The binder covers a surface of the target, a Cyanovirin-N domain-containing protein, that combines glycine-rich loops, a nonpolar helical patch and strands bearing methionine and tyrosine, with charged side chains among them. The binder is an antibody Fv. Every structure and every effect on binding described here is computed, not measured.

Target sequence: MPDLRSFDTCQNMRIKQYNWLVATTTTHSGQEAESEIDLNEFIGMGGVKAYWGGRNLSLFSTHLRMDGTVLQFTMVKMSGPKYDPIIEYEDGSINLKEHIWVDHEGKLVYVS

Starting design: VH: QVQLVQSGAEVKKPGASVKVSCKASGYTFSYYIYSWVRQAPGQGLEWMGVINPRGITKYAQKLQGRVTMTTDTSTSTAYMELRSLRSDDTAVYYCARVYDYALDVWGQGTTVTVSS VL: DIQMTQSPSSLSASVGDRVTITCRASEDIIFHLSWYQQKPGKAPKLLIYATDELETGVPSRFSGSGSGTDFTLTISSLQPEDFATYYCQQFFGYLTFGQGTKLEIK

Predicted complex (target, then binder):
């Protein structure tokens, strides 16, 4: 079985370059490391809600930011006439500790 | 009228670059994602990449490093630049607006011919 | 990334026939599947989005269905103007098109 630690053991969680989660992690020996993971590979947008196992979250949302282990973002929703739509902005969140872990070597990993 | 109008045909030599423009009218440009798609003679559609309103891009892996997509909100124009052209880049280049994961409005296409 | 396999690659059919074109994704794309029609020398035209939603101005003889990995475009009664090449497209991962299906009216 993999020796995975909870994402909430990390520090300095932040978003780099729109879609990269960056955090200070620790290795199994307690050594600090910096690790990055591309959120666009496993979080998507469906309707007004983010979901795990999708793709391209940052393409369909804005203002990706971390609050502890929770990813927060703003979605653009279009409704009404296709060629003159009503534009709405909604905030959303997804708790990254649900599927993001730290491996033996201090790397961020996605577990479905 | 909602439309995308592209720049005119280009003839280029191998090693050169081409930059195709795509001007939107009839709607608010900055709310949409724009995709570029090309089609070599007698071939199917090949996706090149997308750019969103904040300038975030995602490129097809085979073109990574050779393509740059940009937008200019003040002129409602999307741009695609392809560098280090080769003869197999000869194609019609389309821009398209992305709506609900689909390409609902297409430009008329720009023929780019790369020949020595 | 996600491969889209379209079949058949070509077919001939008569006016009035029911025509079915299939598209298979290499992984589950849920419902993010679109269909396009392209006539020679023209840009593609969106027919169906979100698997089964008909684009504005598209005749009701066109319909889409499917889910997960297997999707179908159906033309219920083929018309002469339906001679074209048809493409499926997904945007769940990288955006990819099927290889196309050339429909000839015979």
């Amino acid at each position: 079985m993999p020796d995975l630690r909870s994402f909430d053991t990390c520090q300095n969680m932040r978003i780099k370059q729109y879609n990269w989660l960056v955090a200070t992690t620790t290795t199994h020996s307690g050594q600090e490391a910096e690790s990055e993971i591309d959120l666009n590979e496993f979080i998507g947008m469906g309707g007004v809600k983010a979901y795990w196992g999708g793709r391209n979250l940052s393409l369909f949302s804005t203002h990706l930011r971390m609050d502890g282990t929770v990813l927060q973002f703003t979605m653009v929703k279009m409704s009404g006439p296709k060629y003159d739509p009503i534009i709405e902005y909604e905030d959303g969140s997804i708790n990254l500790k649900e599927h993001i872990w730290v491996d033996h070597e201090g790397k961020l990993v996605y577990v479905s | 009228q909602v439309q995308l109008v592209q720049s005119g045909a280009e003839v280029k030599k191998p090693g050169a670059s081409v930059k195709v423009s795509c001007k939107a009218s009839g709607y608010t440009f900055s709310y949409y994602i724009y995709s570029w798609v090309r089609q070599a003679p007698g071939q199917g559609l090949e996706w090149m990449g997308v750019i969103n309103p904040r300038g975030i891009t995602k490129y097809a892996q085979k073109l990574q490093g050779r393509v740059t997509m940009t937008t200019d909100t003040s002129t409602s124009t999307a741009y695609m630049e392809l560098r280090s052209l080769r003869s197999d880049d000869t194609a019609v280049y389309y821009c398209a607006r992305v709506y609900d994961y689909a390409l609902d409005v297409w430009g008329q296409g720009t023929t780019v011919t790369v020949s020595s | 990334d996600i491969q889209m396999t379209q079949s058949p690659s070509s077919l001939s059919a008569s006016v009035g026939d029911r025509v079915t074109i299939t598209c298979r994704a290499s992984e589950d794309i849920i419902f993010h599947l679109s269909w396009y029609q392209q006539k020679p020398g023209k840009a593609p035209k969106l027919l169906i989005y979100a698997t089964d939603e008909l684009e504005t101005g598209v005749p009701s003889r066109f319909s889409g269905s499917g889910s997960g990995t297997d999707f179908t475009l159906t033309i219920s009664s083929l018309q002469p103007e339906d001679f074209a090449t048809y493409y499926c497209q997904q945007f769940f991962g990288y955006l990819t098109f099927g290889q196309g299906t050339k429909l000839e009216i015979k």

Numbering runs sequentially along each chain and follows no antibody scheme. Binder residues are marked heavy-chain or light-chain, and unmarked residues belong to the target. Each variant is made from the working design, meaning the best design so far, and is compared with it. Replacements are carried forward only where stated.

Heavy-chain Y99M comes out far behind in the prediction. The original tyrosine, in CDR-H3, rests against target M78 and K82. The variant cannot be placed reliably on the target, so its contacts are unknown. A flexible methionine may be a poor substitute for the broad, rigid face of the ring.

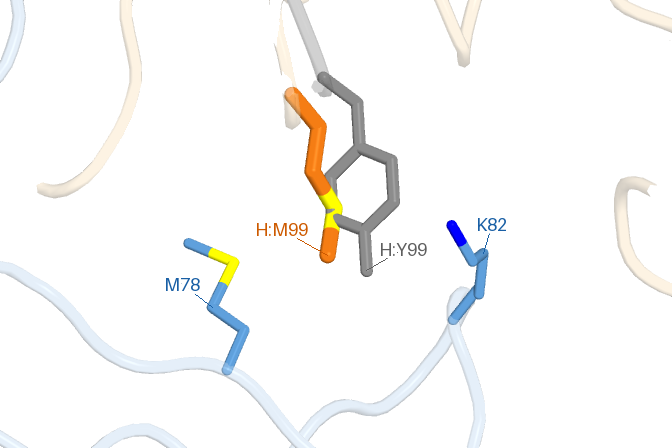
Heavy-chain Y99M with target M78 and K82; close-ups show the old side chain in gray, the new one in orange and target residues in blue. Each close-up shows one of several predicted models, with close polar atoms joined by dashes; the description keeps to bonds found in a majority of the models.

Light-chain H32L is strongly favored by the calculation and enters the working design. The CDR-L1 histidine only grazes target M45 and Y51, whereas leucine sits against G46. Light-chain F31 now also reaches G46, and heavy-chain Y101 gains contact with G46 and G47. Glycines leave the backbone exposed, and a nonpolar side chain of moderate size plausibly lets both chains settle closer to it.

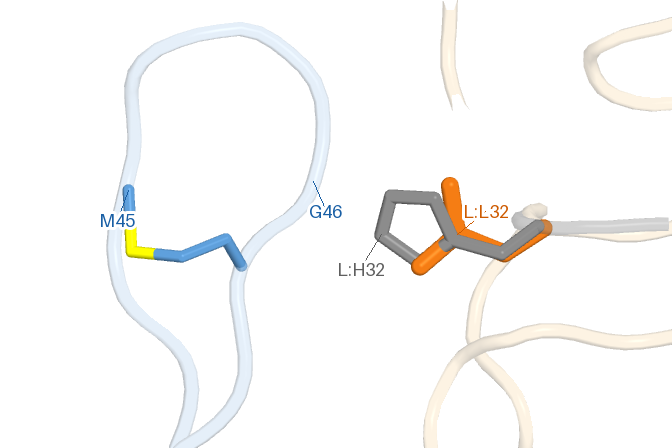
Light-chain H32L with target M45 and G46, the old binder superimposed on the new pose.

With light-chain L32W, predicted binding is greatly reduced. Tryptophan still touches target G46, but light-chain F31 loses that residue, and heavy-chain Y101 loses both its packing against G47 and its hydrogen bond to the G47 backbone. New polar contacts with R55, N56 and T62 do not compensate. The bulky indole may hold its neighbors away from the glycines.

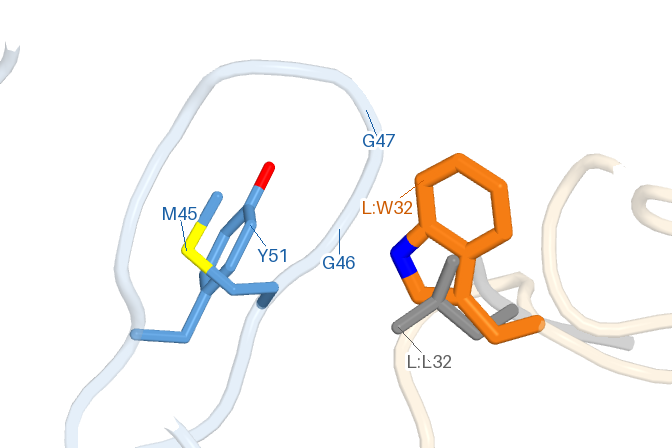
Light-chain L32W beside target M45, G46, G47 and Y51.

The calculation strongly disfavors light-chain F92A. This CDR-L3 phenylalanine lies across target G44, Y51, G53 and G54, while its backbone forms a hydrogen bond with that of R55. Alanine keeps only the hydrogen bond, and heavy-chain Y101 also loses G46 and G47. A patch made of a tyrosine and exposed backbone appears to need more cover than a methyl group provides.

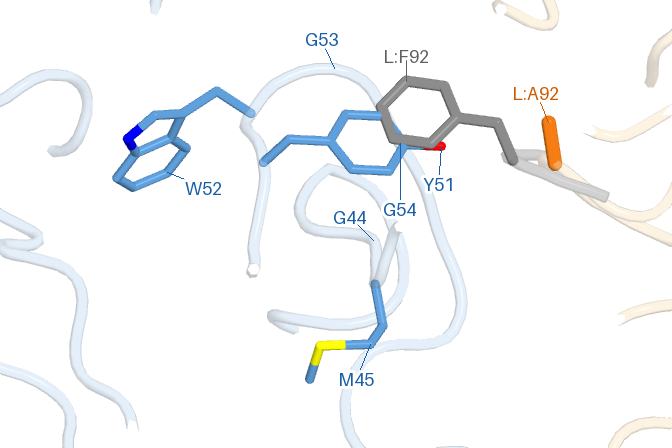
Light-chain F92A with target G44, M45 and Y51 through G54.

Heavy-chain D100S + light-chain L32P comes out behind in the prediction. Neither aspartate nor serine at the CDR-H3 position contacts the target consistently. Proline gives up the leucine's contact with target G46, and heavy-chain Y101 no longer lies against M45 and G46, although it gains a hydrogen bond to the M45 backbone. Looser packing here is a likely cause, but this variant does not separate the two replacements.

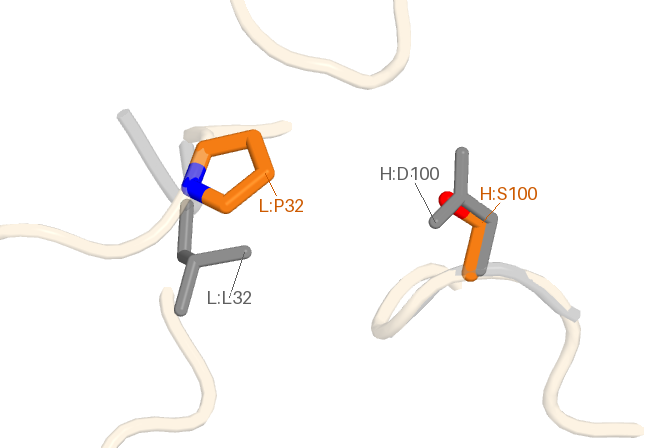
Heavy-chain D100S + light-chain L32P, the old binder superimposed on the new pose, with no target residue near enough to draw.

Predicted binding falls sharply with heavy-chain Y99P. Where tyrosine rests on target M78, proline hardly reaches it. Heavy-chain Y101 also loses G47, and light-chain F91 loses L59. As with methionine, the aromatic ring is gone, and proline may additionally distort CDR-H3 by restricting its backbone.

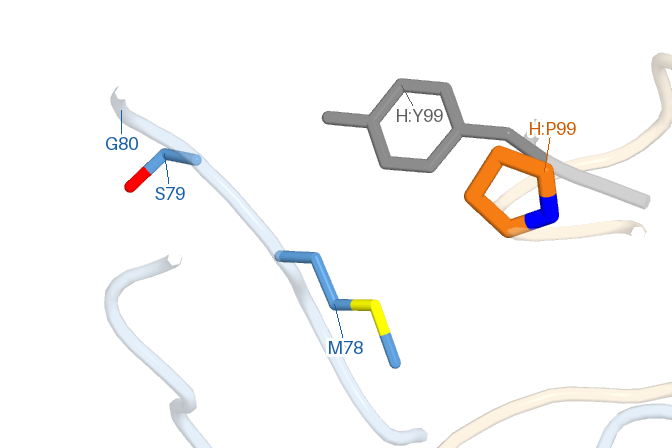
Heavy-chain Y99P near target M78, S79 and G80.

Light-chain E55Y is strongly disfavored by the calculation. The CDR-L2 glutamate forms a salt bridge with target K82, which a neutral tyrosine cannot reproduce. Loss of that charge pair is a reasonable explanation, although the modelled complex is too uncertain to show what the tyrosine does.

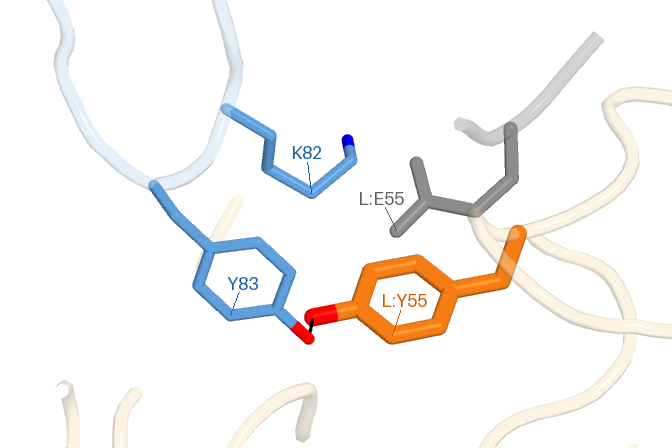
Light-chain E55Y with target K82 and Y83.

Light-chain Y94D improves predicted binding and is carried forward. The CDR-L3 tyrosine hydrogen-bonds to target E41 and leans on N56. Aspartate instead forms a salt bridge with R55 and a hydrogen bond with N56. A short acidic side chain seems to suit this basic, polar loop well enough to outweigh the loss of L59 contacts by heavy-chain I33 and light-chain F91.

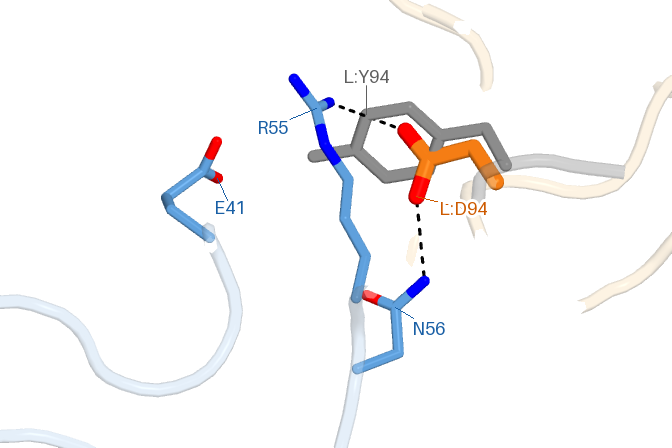
Light-chain Y94D with target E41, R55 and N56.

Heavy-chain R97Y + heavy-chain Y101Q falls far behind in the prediction. At the first of these CDR-H3 positions, arginine only brushes target K82 and tyrosine makes no lasting contact. At the second, the original tyrosine covers M45, G46 and F60 and hydrogen-bonds to the G47 backbone, whereas glutamine touches F60 and bonds to the M45 backbone. The reduced coverage may explain the result, though either replacement could contribute.

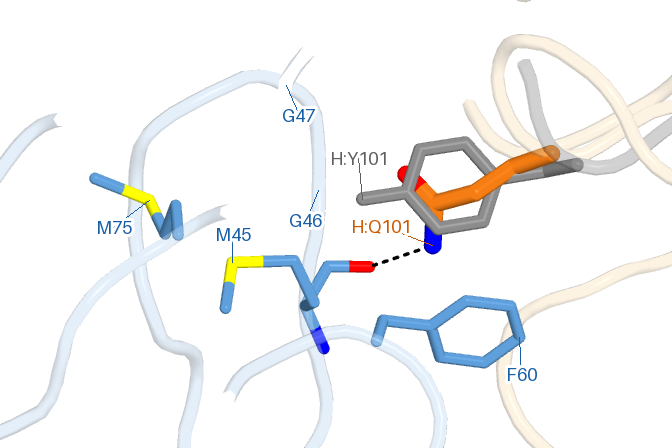
Heavy-chain Y101Q with target M45, G46, G47, F60 and M75.

For heavy-chain Y32V + light-chain L32K, predicted binding is reduced. Valine in CDR-H1 loses the tyrosine's contact with target M78, and lysine in CDR-L1 trades the leucine's contact with G46 for a glancing one with Y51. The binder shifts on the target, with heavy-chain Y99 leaving M78 and heavy-chain Y101 no longer packing against M45 and G46. A charge may be unwelcome in the leucine's place, but the two effects cannot be separated.

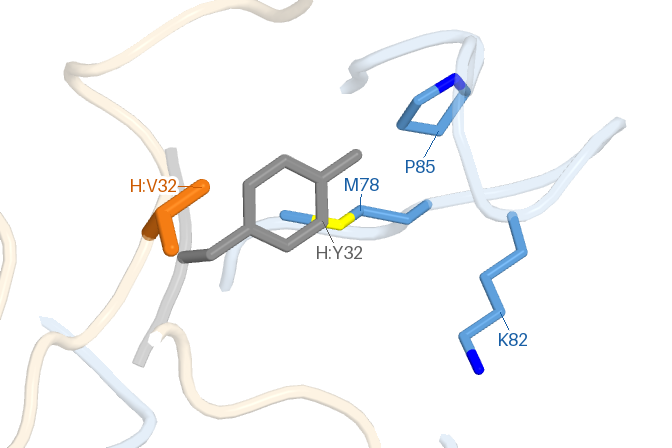
Heavy-chain Y32V with target M78, K82 and P85.

Light-chain F92L comes out far behind in the prediction. Of the target patch under the phenylalanine, leucine retains G54 and loses G44, Y51 and G53, and the backbone hydrogen bond moves from R55 to N56. Heavy-chain Y101 and light-chain F31 also lose G46. Together with the alanine variant, this suggests that nonpolar character is insufficient here without the size and flatness of the ring.

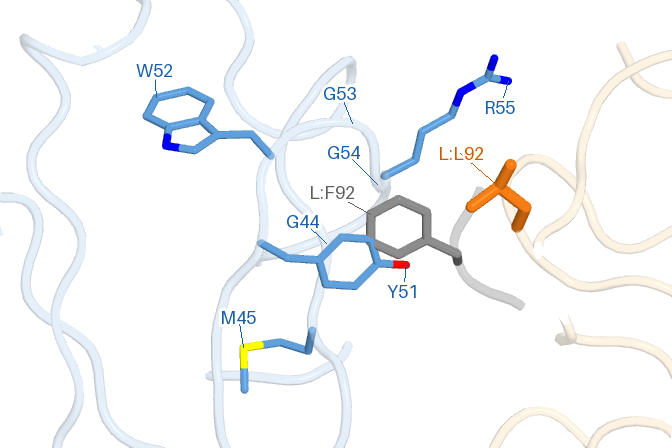
Light-chain F92L with target G44, M45 and Y51 through R55.

Heavy-chain Y27N + heavy-chain K58R comes out ahead in the prediction, and both replacements join the working design. The first removes a marginal contact with target Y83. In CDR-H2, the lysine hydrogen-bonds to N56, whereas arginine lies against N56 and forms a salt bridge with E41; both sit near the like charge of R55. The longer reach of arginine toward E41 is a plausible source of the gain, but neither replacement is tested alone.

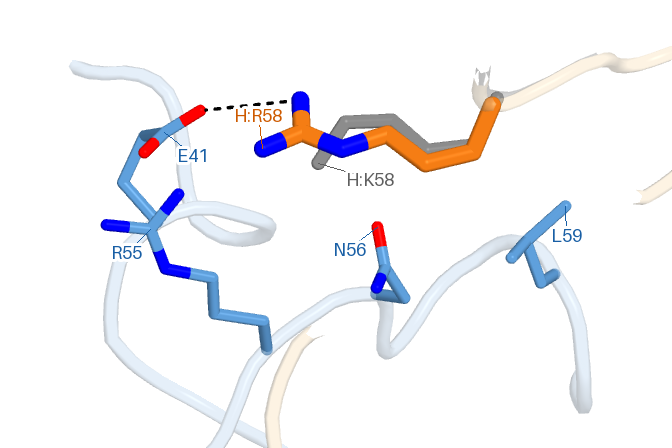
Heavy-chain K58R with target E41, R55, N56 and L59.

Heavy-chain Y32M leaves predicted binding essentially unchanged, and the tyrosine stays. Methionine contacts target M78 as the tyrosine does, while heavy-chain Y99 exchanges its contact with K82 for a hydrogen bond to the M78 backbone. This CDR-H1 position may simply need enough nonpolar length to reach M78, which the earlier valine lacks.

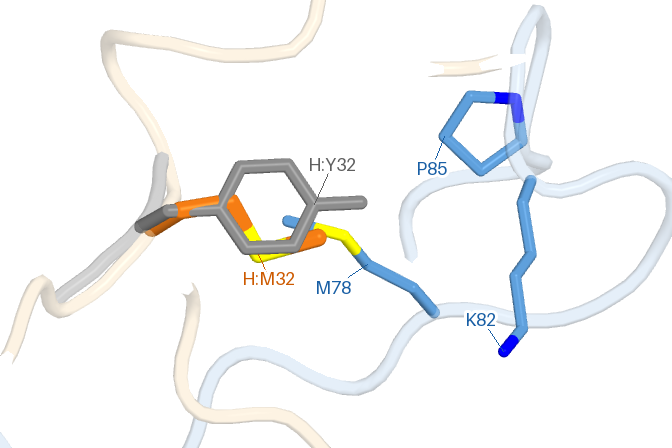
Heavy-chain Y32M beside target M78, K82 and P85.

The calculation disfavors heavy-chain D100N + heavy-chain Y101G. The first position has no persistent target contact before or after. At the second, glycine gives up everything the tyrosine provides: packing against target M45, G46, G47 and F60, and the hydrogen bond to the G47 backbone. The missing ring is the more evident explanation, although removal of the neighboring charge may also matter.

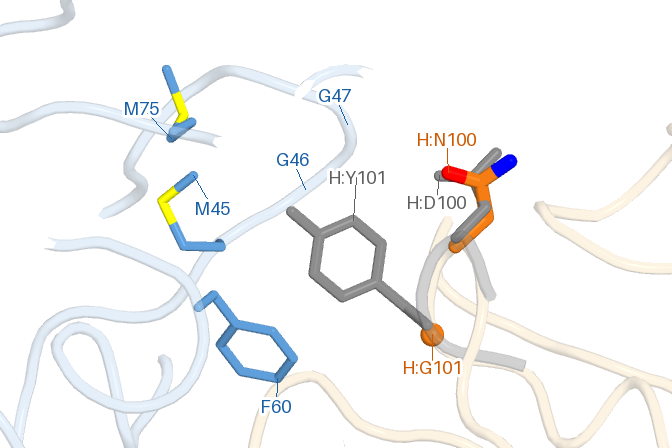
Heavy-chain D100N + heavy-chain Y101G with target M45, G46, G47, F60 and M75.

With heavy-chain V50Y + heavy-chain D104Y, predicted binding is greatly reduced. The new CDR-H2 tyrosine keeps the valine's contact with target L59 and adds packing and a hydrogen bond to N56, but heavy-chain R58 no longer rests on N56. In CDR-H3, the aspartate's salt bridge with K82 gives way to a contact with Y83. The lost charge pair, crowding around N56 or both may outweigh the added contacts.

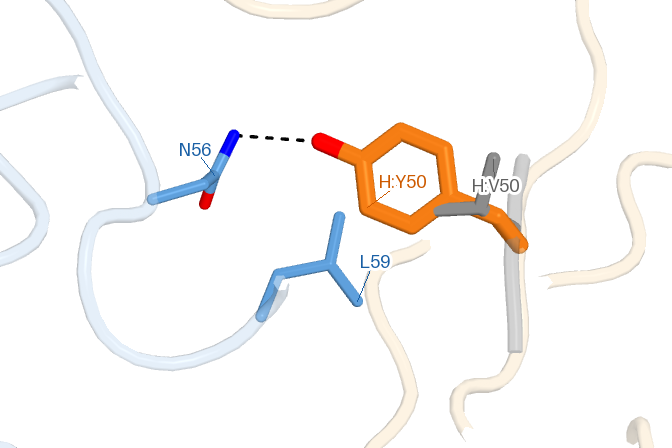
Heavy-chain V50Y with target N56 and L59.

Light-chain L32P, now on its own, comes out behind in the prediction. Proline again fails to keep the leucine's contact with target G46. Light-chain F31 gains G44 and M45, but light-chain F92 loses G44, heavy-chain Y101 stops packing against G47, and heavy-chain D104 loses its salt bridge with K82. Proline is therefore costly by itself in this background, perhaps through its short reach and constrained backbone.

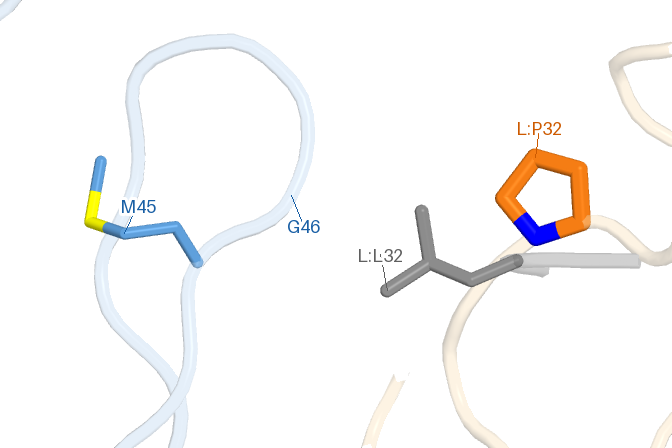
Light-chain L32P beside target M45 and G46.

Heavy-chain R54N + light-chain F91L is strongly disfavored by the calculation. The CDR-H2 arginine rests on target T62, whereas asparagine only skims T62 and Y18. The CDR-L3 phenylalanine meets F60, whereas leucine finds no stable partner. Both replacements shorten a side chain that touches the target in or beside its helical patch, and either could account for the loss.

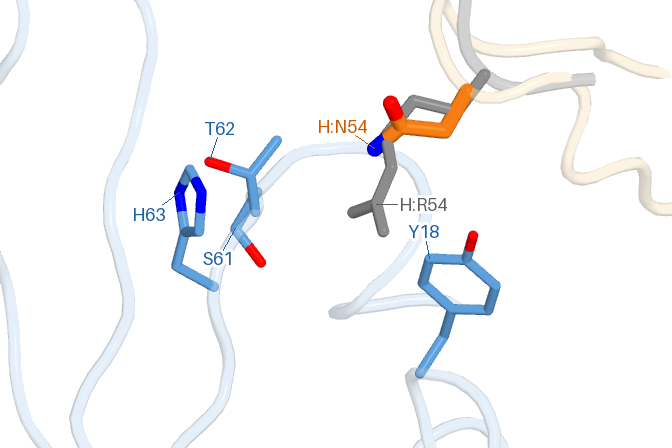
Heavy-chain R54N with target Y18, S61, T62 and H63.

Predicted binding drops steeply with light-chain D94K. In the working design the aspartate hydrogen-bonds to target N56, while lysine makes no sustained contact. Heavy-chain Y101 also loses its packing against M45, and heavy-chain V2 loses Y83. A positive charge is probably ill suited to the neighborhood of target R55, consistent with the advantage of aspartate over tyrosine here.

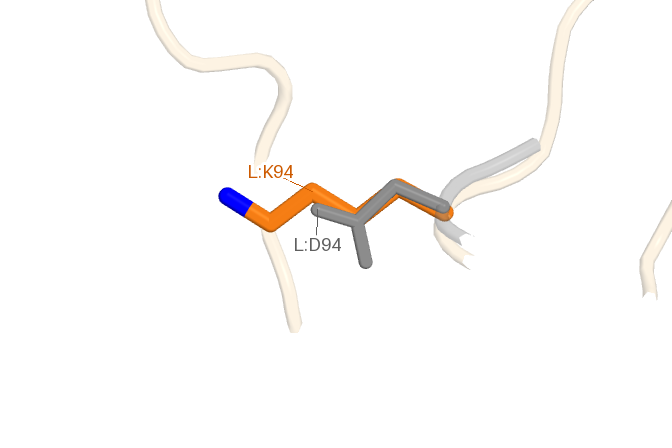
Light-chain D94K, the old binder superimposed on the new pose, with no target residue near enough to draw.

The best design overall carries light-chain H32L + light-chain Y94D + heavy-chain Y27N + heavy-chain K58R. It comes out far ahead of the starting design in the prediction, and its interface is modelled with confidence.

Final design: VH: QVQLVQSGAEVKKPGASVKVSCKASGNTFSYYIYSWVRQAPGQGLEWMGVINPRGITRYAQKLQGRVTMTTDTSTSTAYMELRSLRSDDTAVYYCARVYDYALDVWGQGTTVTVSS VL: DIQMTQSPSSLSASVGDRVTITCRASEDIIFLLSWYQQKPGKAPKLLIYATDELETGVPSRFSGSGSGTDFTLTISSLQPEDFATYYCQQFFGDLTFGQGTKLEIK

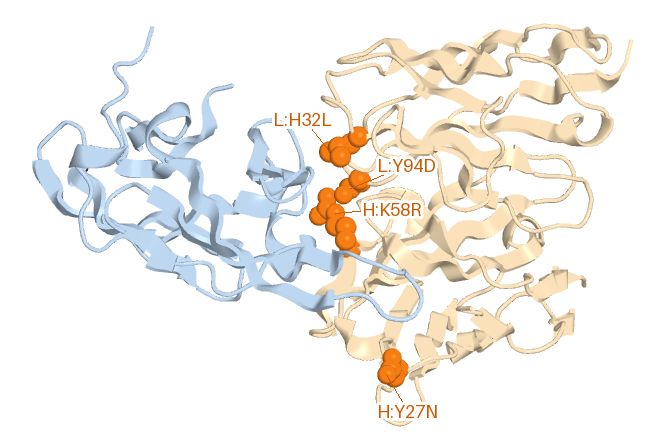
The whole final complex, with the target in pale blue, the binder in pale orange and side chains that differ from the start as orange spheres.

Against this target, the predictions favor aromatic side chains over the glycine-rich and nonpolar surfaces. The clearest cases are light-chain F92, on target G44, Y51, G53 and G54, and heavy-chain Y99, on M78 and K82. Heavy-chain Y101, spanning M45 to G47 and F60, and light-chain F91, on F60, also appear worth keeping, although their evidence comes from paired replacements. Beside target G46, light-chain position 32 does best with the medium-sized, nonpolar leucine. Heavy-chain position 32 is more tolerant, accepting tyrosine or methionine against M78.

Around these contacts, the predictions favor complementary charges. Light-chain E55 and, less certainly, heavy-chain D104 should stay acidic opposite target K82, and light-chain position 94 prefers aspartate near R55 and N56. Arginine at heavy-chain position 58 reaches E41 and is favored in combination with heavy-chain Y27N. The changes to avoid are trading the central rings for smaller or more flexible side chains, placing tryptophan, proline or possibly lysine beside target G46, removing the acidic partners of K82, and putting a positive charge at light-chain position 94.